Editing a minibinder against a rhodanese-related sulfurtransferase

The target is a rhodanese-related sulfurtransferase from Allokutzneria.

Target sequence: MTRVAANPAEPSAAAAHFRHLLSVETDPADLRADMEDGEGGFLVLDVRAPEHYAAGHIPGAISLPAKDITAETTRDLPRGDVLVTYCWGPGCNGADKGALKLAELGFTVKKLIGGFQTWRWDRHPVETGTDQERG

Starting binder sequence: GVEEVAEDLERNAKILGKYPKIFAKHARNRIEDYRREGGSEEEIRRLEALAEELYREVERRAQ

In silico complex, binder last:
């Protein structure tokens, strides 16, 4: 028995698993296309530390570090739309942690596959700047 | 420069087209960052006028 072929899931179990993944994840290509279409229905959350947001972020994203996600900090977020979390990329589970907190607060959420690293690798637009509270 | 900020404002109005308060915050922050980078008062007034126009469009779409 090879390492690759060992203990595969049954087809129906595999289908259920991947159907679930598609319901909680999106990728940079789909996000970029929807941003260009301008249809809305989603809001992107950068769950990294604010200094990383300032150094470069996905256009339209708001800064909300995963550790700061609470009922209070999310009171003005749209509940009728999909919130898309992202962190640095595959080596970082901050987007998962952020998505979990948002889901527990009742939001509809997806994680951006590949995070900011993949977004930049794909050469999608990047903006800089702070997301400070202003009068 | 000023044209890059204007492009960012227009792109964000499109992306945040249903979220006028969030758009307004992004626009204010982007313009203030440009001011700190050395943007002239004339350029700032131009960007603020653009942001106000875009905000009204976003507000209309959000209704």
């Amino acid at each position: 028995m090879t390492r690759v072929a060992a203990n595969p899931a049954e087809p129906s179990a595999a289908a259920a698993h991947f159907r679930h993944l598609l319901s909680v994840e999106t990728d940079p290509a789909d996000l970029r296309a929807d941003m260009e279409d301008g249809e809305g229905g989603f809001l992107v959350l950068d769950v990294r530390a604010p200094e990383h947001y300032a150094a470069g972020h996905i256009p339209g994203a708001i800064s909300l570090p995963a550790k700061d996600i609470t009922a209070e900090t999310t009171r003005d977020l749209p509940r009728g739309d999909v919130l898309v979390t992202y962190c640095w990329g595959p080596g970082c589970n901050g987007a998962d942690k952020g998505a979990l907190k948002l889901a527990e607060l009742g939001f509809t959420v997806k994680k951006l596959i590949g995070g900011f690293q993949t977004w930049r690798w794909d050469r999608h637009p990047v903006e800089t700047g702070t997301d400070q509270e202003r009068g | 420069g000023v044209e890059e900020v204007a492009e960012d404002l227009e792109r964000n109005a499109k992306i945040l087209g249903k979220y006028p308060k969030i758009f307004a915050k992004h626009a204010r922050n982007r313009i203030e960052d440009y001011r700190r980078e050395g943007g002239s008062e004339e350029e700032i007034r131009r960007l603020e006028a653009l942001a106000e126009e875009l905000y009204r469009e976003v507000e209309r779409r959000a209704q």

All structures and the effects of all edits are inferred from computational predictions, not measured.

The starting binder serves as the current lead, and the first design changes Y to V at position 19, in a loop. Y19 rests against the target's F42, L43, P78 and D81, hydrogen bonding to D81 and the F42 backbone. When binding is modelled, the edit hurts it badly. The binder can no longer be placed reliably, perhaps because valine has neither tyrosine's reach nor its hydrogen-bonding tip.

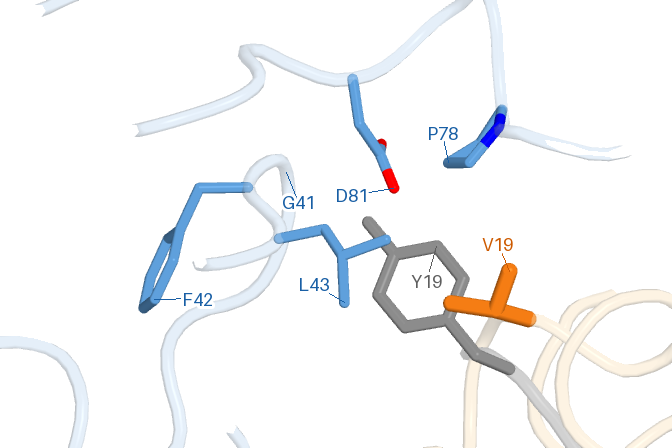
Y to V at position 19 near target F42, L43, P78 and D81, with the old side chain gray, the new one orange and target residues blue. In every panel, a dashed line is a polar contact in that particular model; the text follows the consensus of the predictions, so the two can differ.

The next design changes R to E at position 11, in helix 1. R11 touches target P59 and forms a salt bridge with target E127. After this edit, predicted affinity is about level with the current lead. E11 pairs with target R32, while binder K18 reaches target G40 and forms a salt bridge with target D81. These contacts may offset those lost, but the edit is not kept.

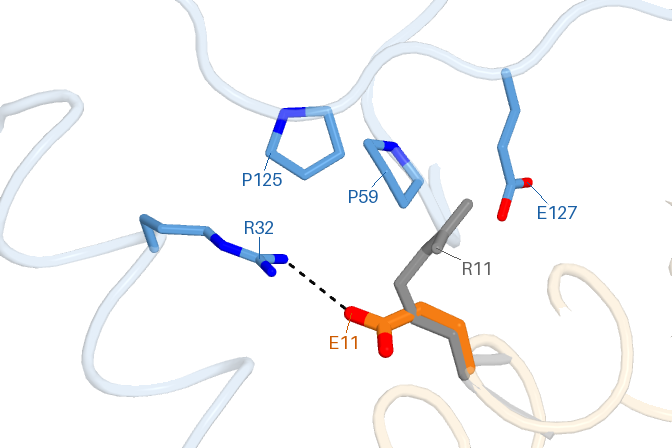
R to E at position 11, with target R32, P59 and E127.

In helix 2, H to V at position 26 replaces a ring that lies against target G60 and I62 and hydrogen bonds to the A61 backbone between them. The edit is a large loss for predicted binding. No dependable bound arrangement emerges. Valine's side chain cannot hydrogen bond, which suggests that this site needs a polar group.

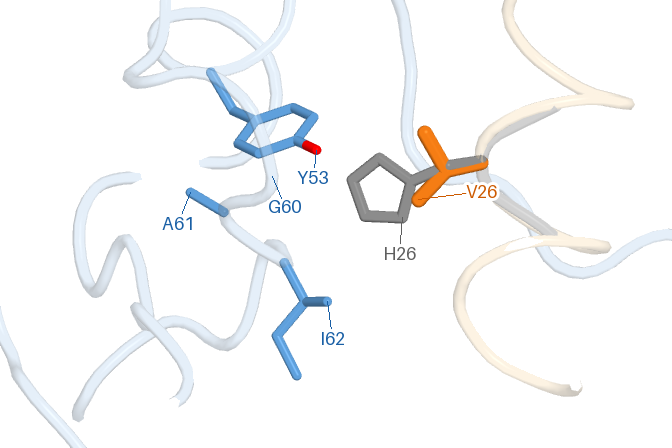
H to V at position 26, overlaid on the earlier design's placement, with target Y53, G60, A61 and I62.

Another design changes Y to L at position 19, removing the tyrosine that contacts target F42, L43, P78 and D81. This edit is expected to weaken the complex greatly. The binder's placement is again uncertain. Since leucine fares like the smaller valine, nonpolar bulk appears insufficient without a flat ring or a hydrogen bond to target D81.

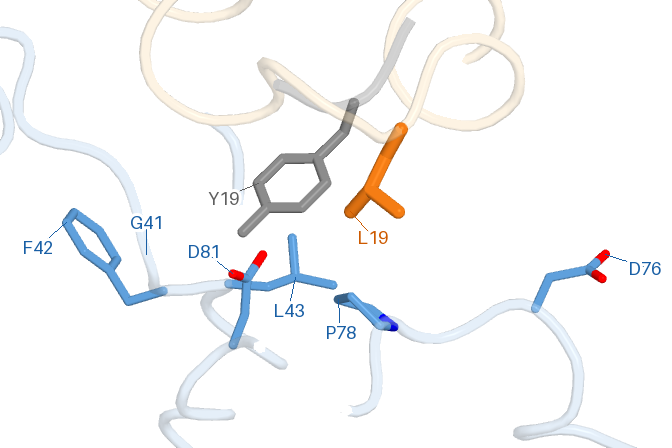
Y to L at position 19, with target F42, L43, P78 and D81.

In helix 1, L to T at position 16 alters a side chain that sits against target G60. With threonine present, the binder's modelled hold loosens sharply. The complex is too uncertain to reveal new contacts. Threonine branches close to the backbone, which may suit both the helix and the fit against this glycine poorly.

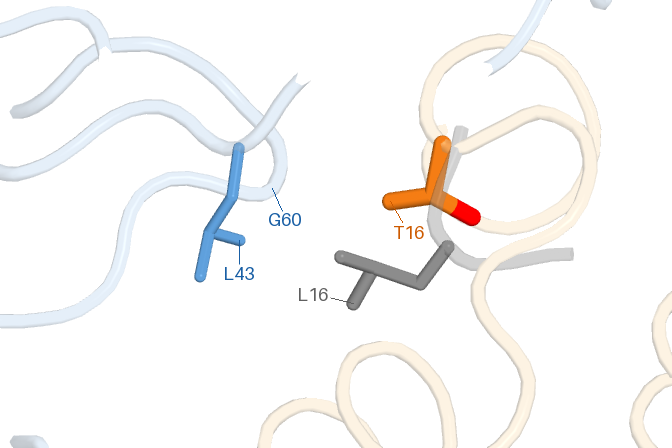
L to T at position 16, with target L43 and G60.

The next edit is D to P at position 33, in helix 2, where aspartate hydrogen bonds to the backbone of target T130. Computed binding is neither appreciably helped nor hurt. P33 makes no lasting contact with the target, while binder I22 gains one with target I62. Proline often disrupts helices, so its tolerance suggests that little depends on this position. The current lead keeps D33.

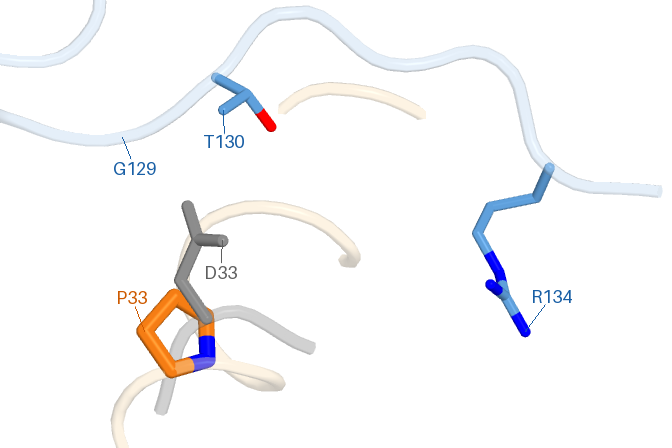
D to P at position 33, with target G129, T130 and R134.

Changing L to H at position 16 puts a polar ring where leucine meets target G60. After this edit, the binder shows a large loss in predicted affinity relative to the current lead. It finds no well-defined seat on the target, possibly because the rigid ring fits poorly so close to the target backbone.

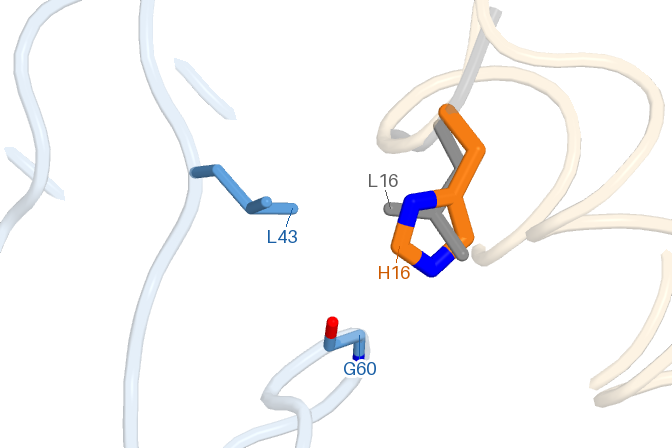
L to H at position 16, with target L43 and G60.

Also in helix 1, K to Y at position 14 replaces a lysine that lies along target E36 and G38 and hydrogen bonds to the E36 backbone. The edit is a major loss for modelled binding, and no trustworthy contacts can be assigned. A flexible, positive side chain probably suits this acidic stretch of the target better than a bulky neutral ring.

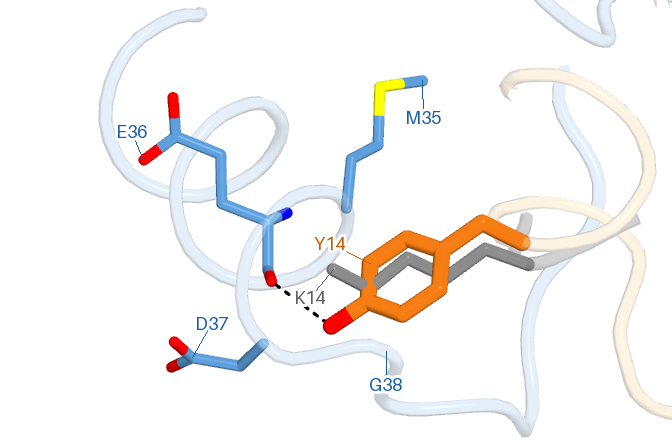
K to Y at position 14, with target M35, E36, D37 and G38.

The following design changes K to R at position 25, in helix 2. K25 lies along target D131, Q132 and E133, forming salt bridges with both acids. The edit is expected to strengthen the complex. R25 keeps both bridges, and binder N29 now nestles against target Q132. Arginine's broad charged group may span the acids more comfortably. This design becomes the current lead.

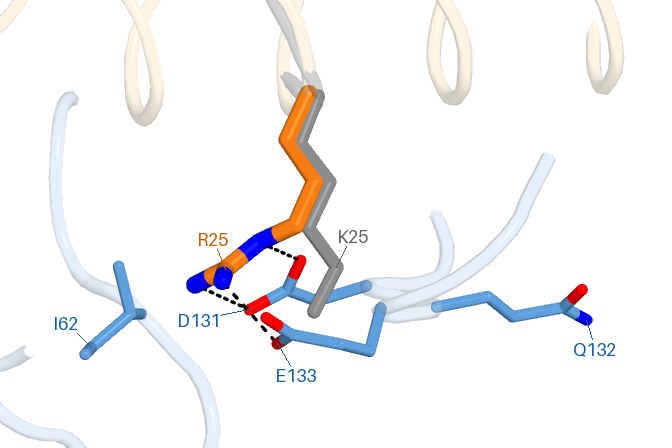
K to R at position 25, with target D131, Q132 and E133.

On that background comes D to I at position 8, in helix 1, where aspartate touches target E127, another negative side chain. With isoleucine present, the binder's predicted hold tightens. I8 still touches that glutamate, although binder R11 no longer presses against it. Binder R30 gains a salt bridge to target E127, contact with target G129 and a hydrogen bond to the target's T130 backbone. Removing the acid probably relieves repulsion and lets R30 engage. The edit joins R25 in the current lead.

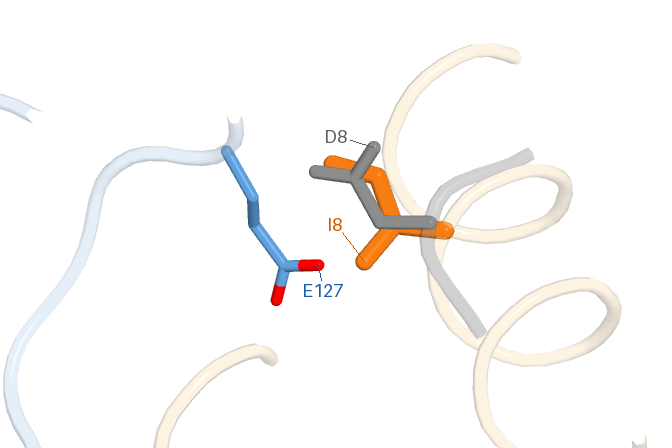
D to I at position 8, with target E127.

Next is H to Q at position 26. In the current lead, H26 no longer makes a persistent target contact. When binding is computed, the edit hurts it. Q26 hydrogen bonds to the target's Y53 and A61 backbone, and binder I22 meets target I62. However, binder Y19 loses close packing with target D81, as does binder N29 with target T130 and D131. The local gains may come at the expense of fit elsewhere.

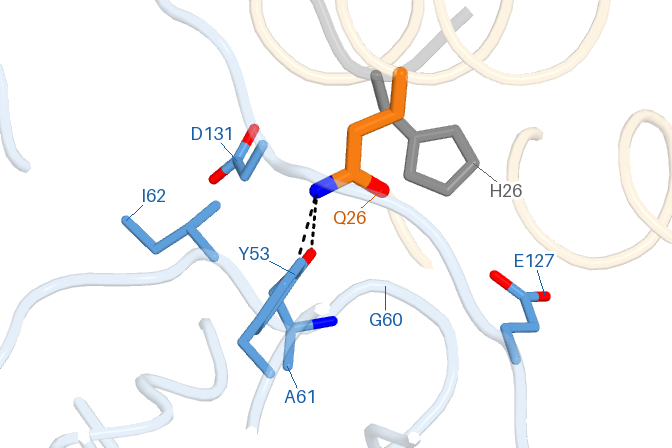
H to Q at position 26, with target Y53, A61 and I62.

In helix 2, R to D at position 30 reverses a charge. R30 pairs with the target's E127, touches its G129 and hydrogen bonds to its backbone at T128 and T130. After the edit, predicted affinity falls far below that of the current lead. D30 loses these contacts and puts a negative charge near target E127, which likely explains much of the drop. Binder Y19 and N29 also lose some packing, although N29 gains a hydrogen bond to the target's T130 backbone.

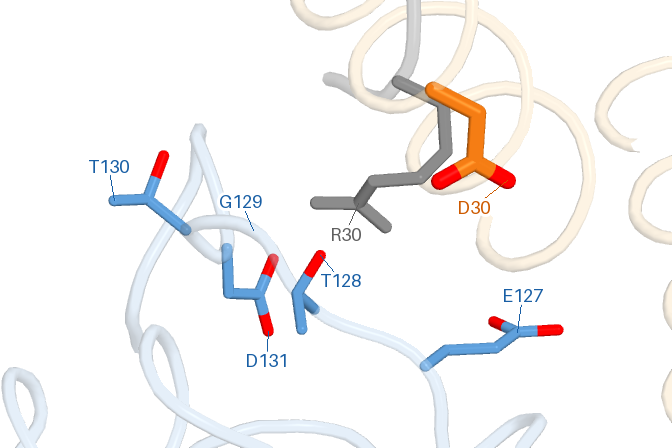
R to D at position 30, with target E127, T128, G129 and T130.

Back in the loop, Y to H at position 19 replaces a ring that now contacts target F42, P78 and D81, hydrogen bonding to D81 and the F42 backbone. The edit is roughly neutral for predicted binding. H19 retains the P78 contact and the D81 hydrogen bond. A ring that can donate a hydrogen bond may supply what valine and leucine lack, though those edits were made in the starting binder. Y19 stays.

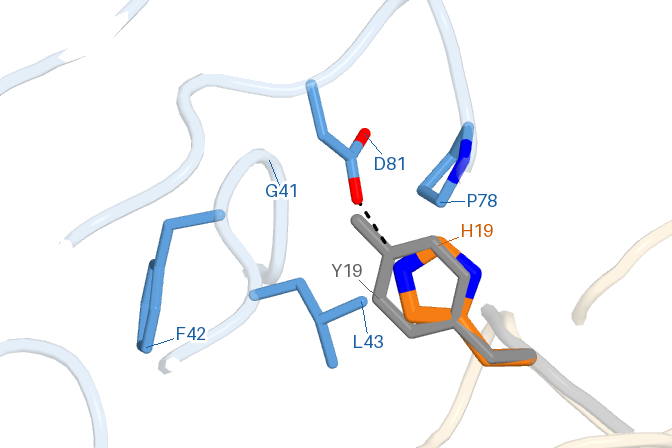
Y to H at position 19, with target F42, P78 and D81.

Changing H to R at position 26 puts a long, charged side chain in place of a histidine with no stable target partner. The edit is expected to weaken the complex severely. R26 hydrogen bonds to the target's Y53, H57 and T130 backbone, but binder N29 loses packing with target T130 and D131, and binder R30 loses its bridge to target E127. The new arginine may crowd or repel its neighbours.

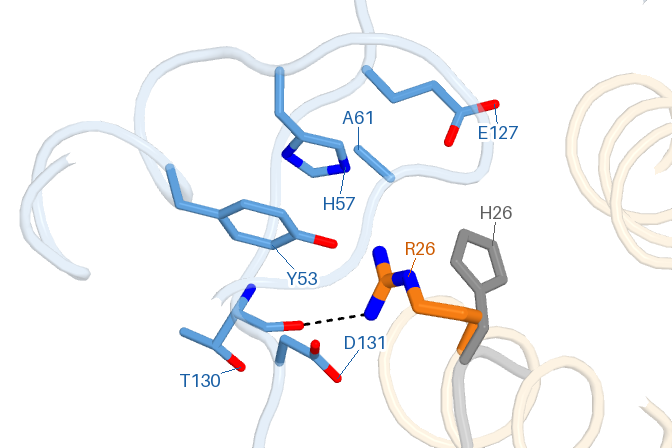
H to R at position 26, with target Y53, H57, E127 and T130.

Another design changes L to N at position 16, where leucine still leans on target G60. Provided asparagine is present, the binder's modelled hold tightens. N16 hydrogen bonds to the G60 backbone, and binder I15 now touches the same glycine. Glycine leaves its backbone accessible, and asparagine may have a geometry for reaching it that threonine and histidine lack. Those edits predate I8 and R25, however, so the background could also matter. N16 is carried into the current lead.

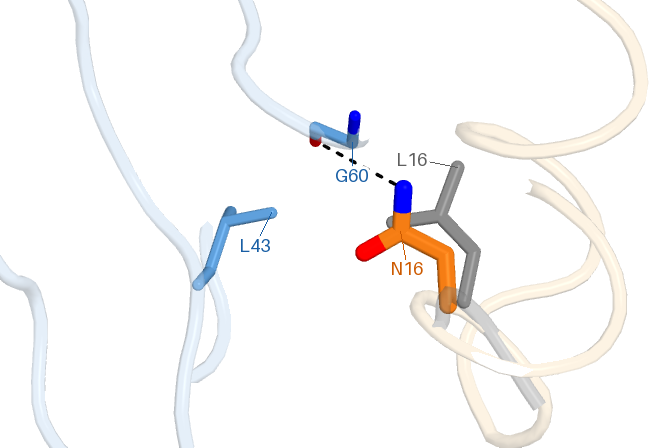
L to N at position 16, with target L43 and G60.

The edit R to Q at position 25 makes neutral a side chain that forms salt bridges with target D131 and E133. In the prediction, this hurts binding. Q25 still touches E133 but makes neither bridge. Binder R28 also loses its hydrogen bond to the target backbone at E133, while binder R30 gains one at target T128. Positive charge therefore seems important here, and R25 is retained.

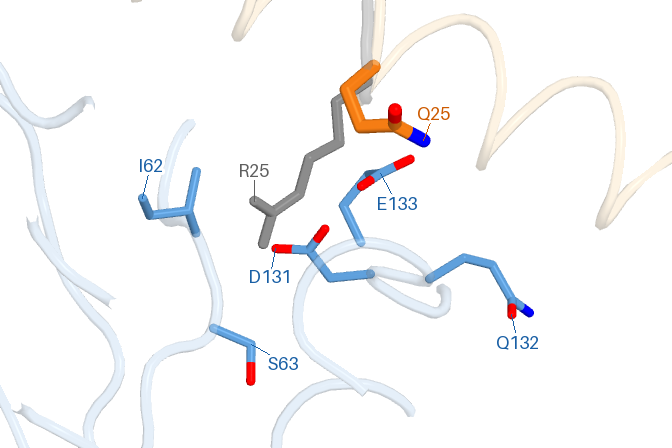
R to Q at position 25, with target D131, Q132 and E133.

Changing H to T at position 26 replaces a histidine that now only grazes target E127. After the edit, predicted affinity roughly matches the current lead, which keeps H26. T26 brushes target A61 and I62, and binder R25 gains contact with target I62. Meanwhile, binder R28 loses its backbone hydrogen bond at target E133, and binder R30 its bridge to target E127. The contacts do not clearly explain the even result. Threonine may be tolerated because it is polar, unlike valine in the starting binder, yet shorter than glutamine or arginine.

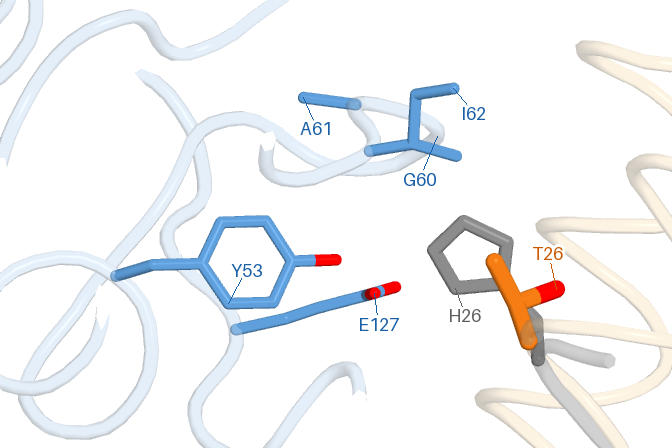
H to T at position 26, with target A61, I62 and E127.

The best design overall combines K to R at position 25, D to I at position 8 and L to N at position 16. Its predicted binding is far better than that of the starting binder, and its interface is modelled with confidence.

Final binder sequence: GVEEVAEILERNAKINGKYPKIFARHARNRIEDYRREGGSEEEIRRLEALAEELYREVERRAQ

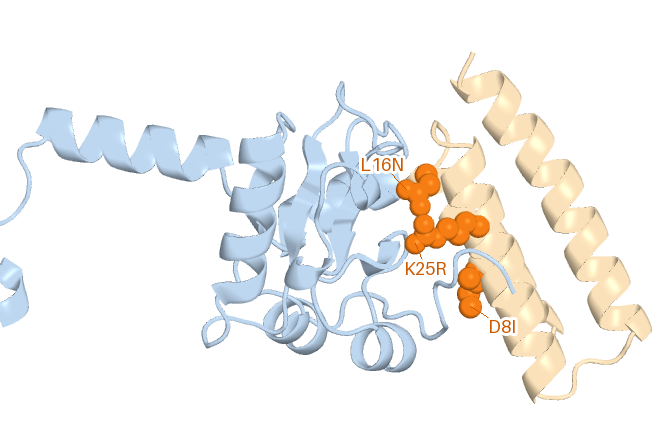
The final complex, with the target pale blue, the binder pale orange and the edited side chains I8, N16 and R25 as orange spheres.

The predictions favor a binder that meets this target's acidic residues with positive charge. Arginine at position 25 pairs with target D131 and E133, binder R11 and R30 pair with target E127, and binder K14 caps the backbone at target E36. Uncharged isoleucine is preferred at position 8. Aspartate at position 8 or 30, close to target E127, is best avoided, as are tyrosine at 14 and glutamine at 25. Position 11 tolerates an acid, apparently because it can turn to target R32.

Elsewhere, the predictions favor precisely placed polar groups: asparagine at position 16 for the target's G60 backbone, and a hydrogen-bonding ring at 19 for target P78 and D81. Threonine or histidine at 16 and valine or leucine at 19 are disfavored, at least in the starting binder. Binder I15 and I22 supply nonpolar contact, and binder N29 lies along target T130 to Q132, though none is tested directly. Position 26 is best left compact and polar, as histidine or threonine, since longer side chains there gain hydrogen bonds of their own while predicted binding as a whole declines.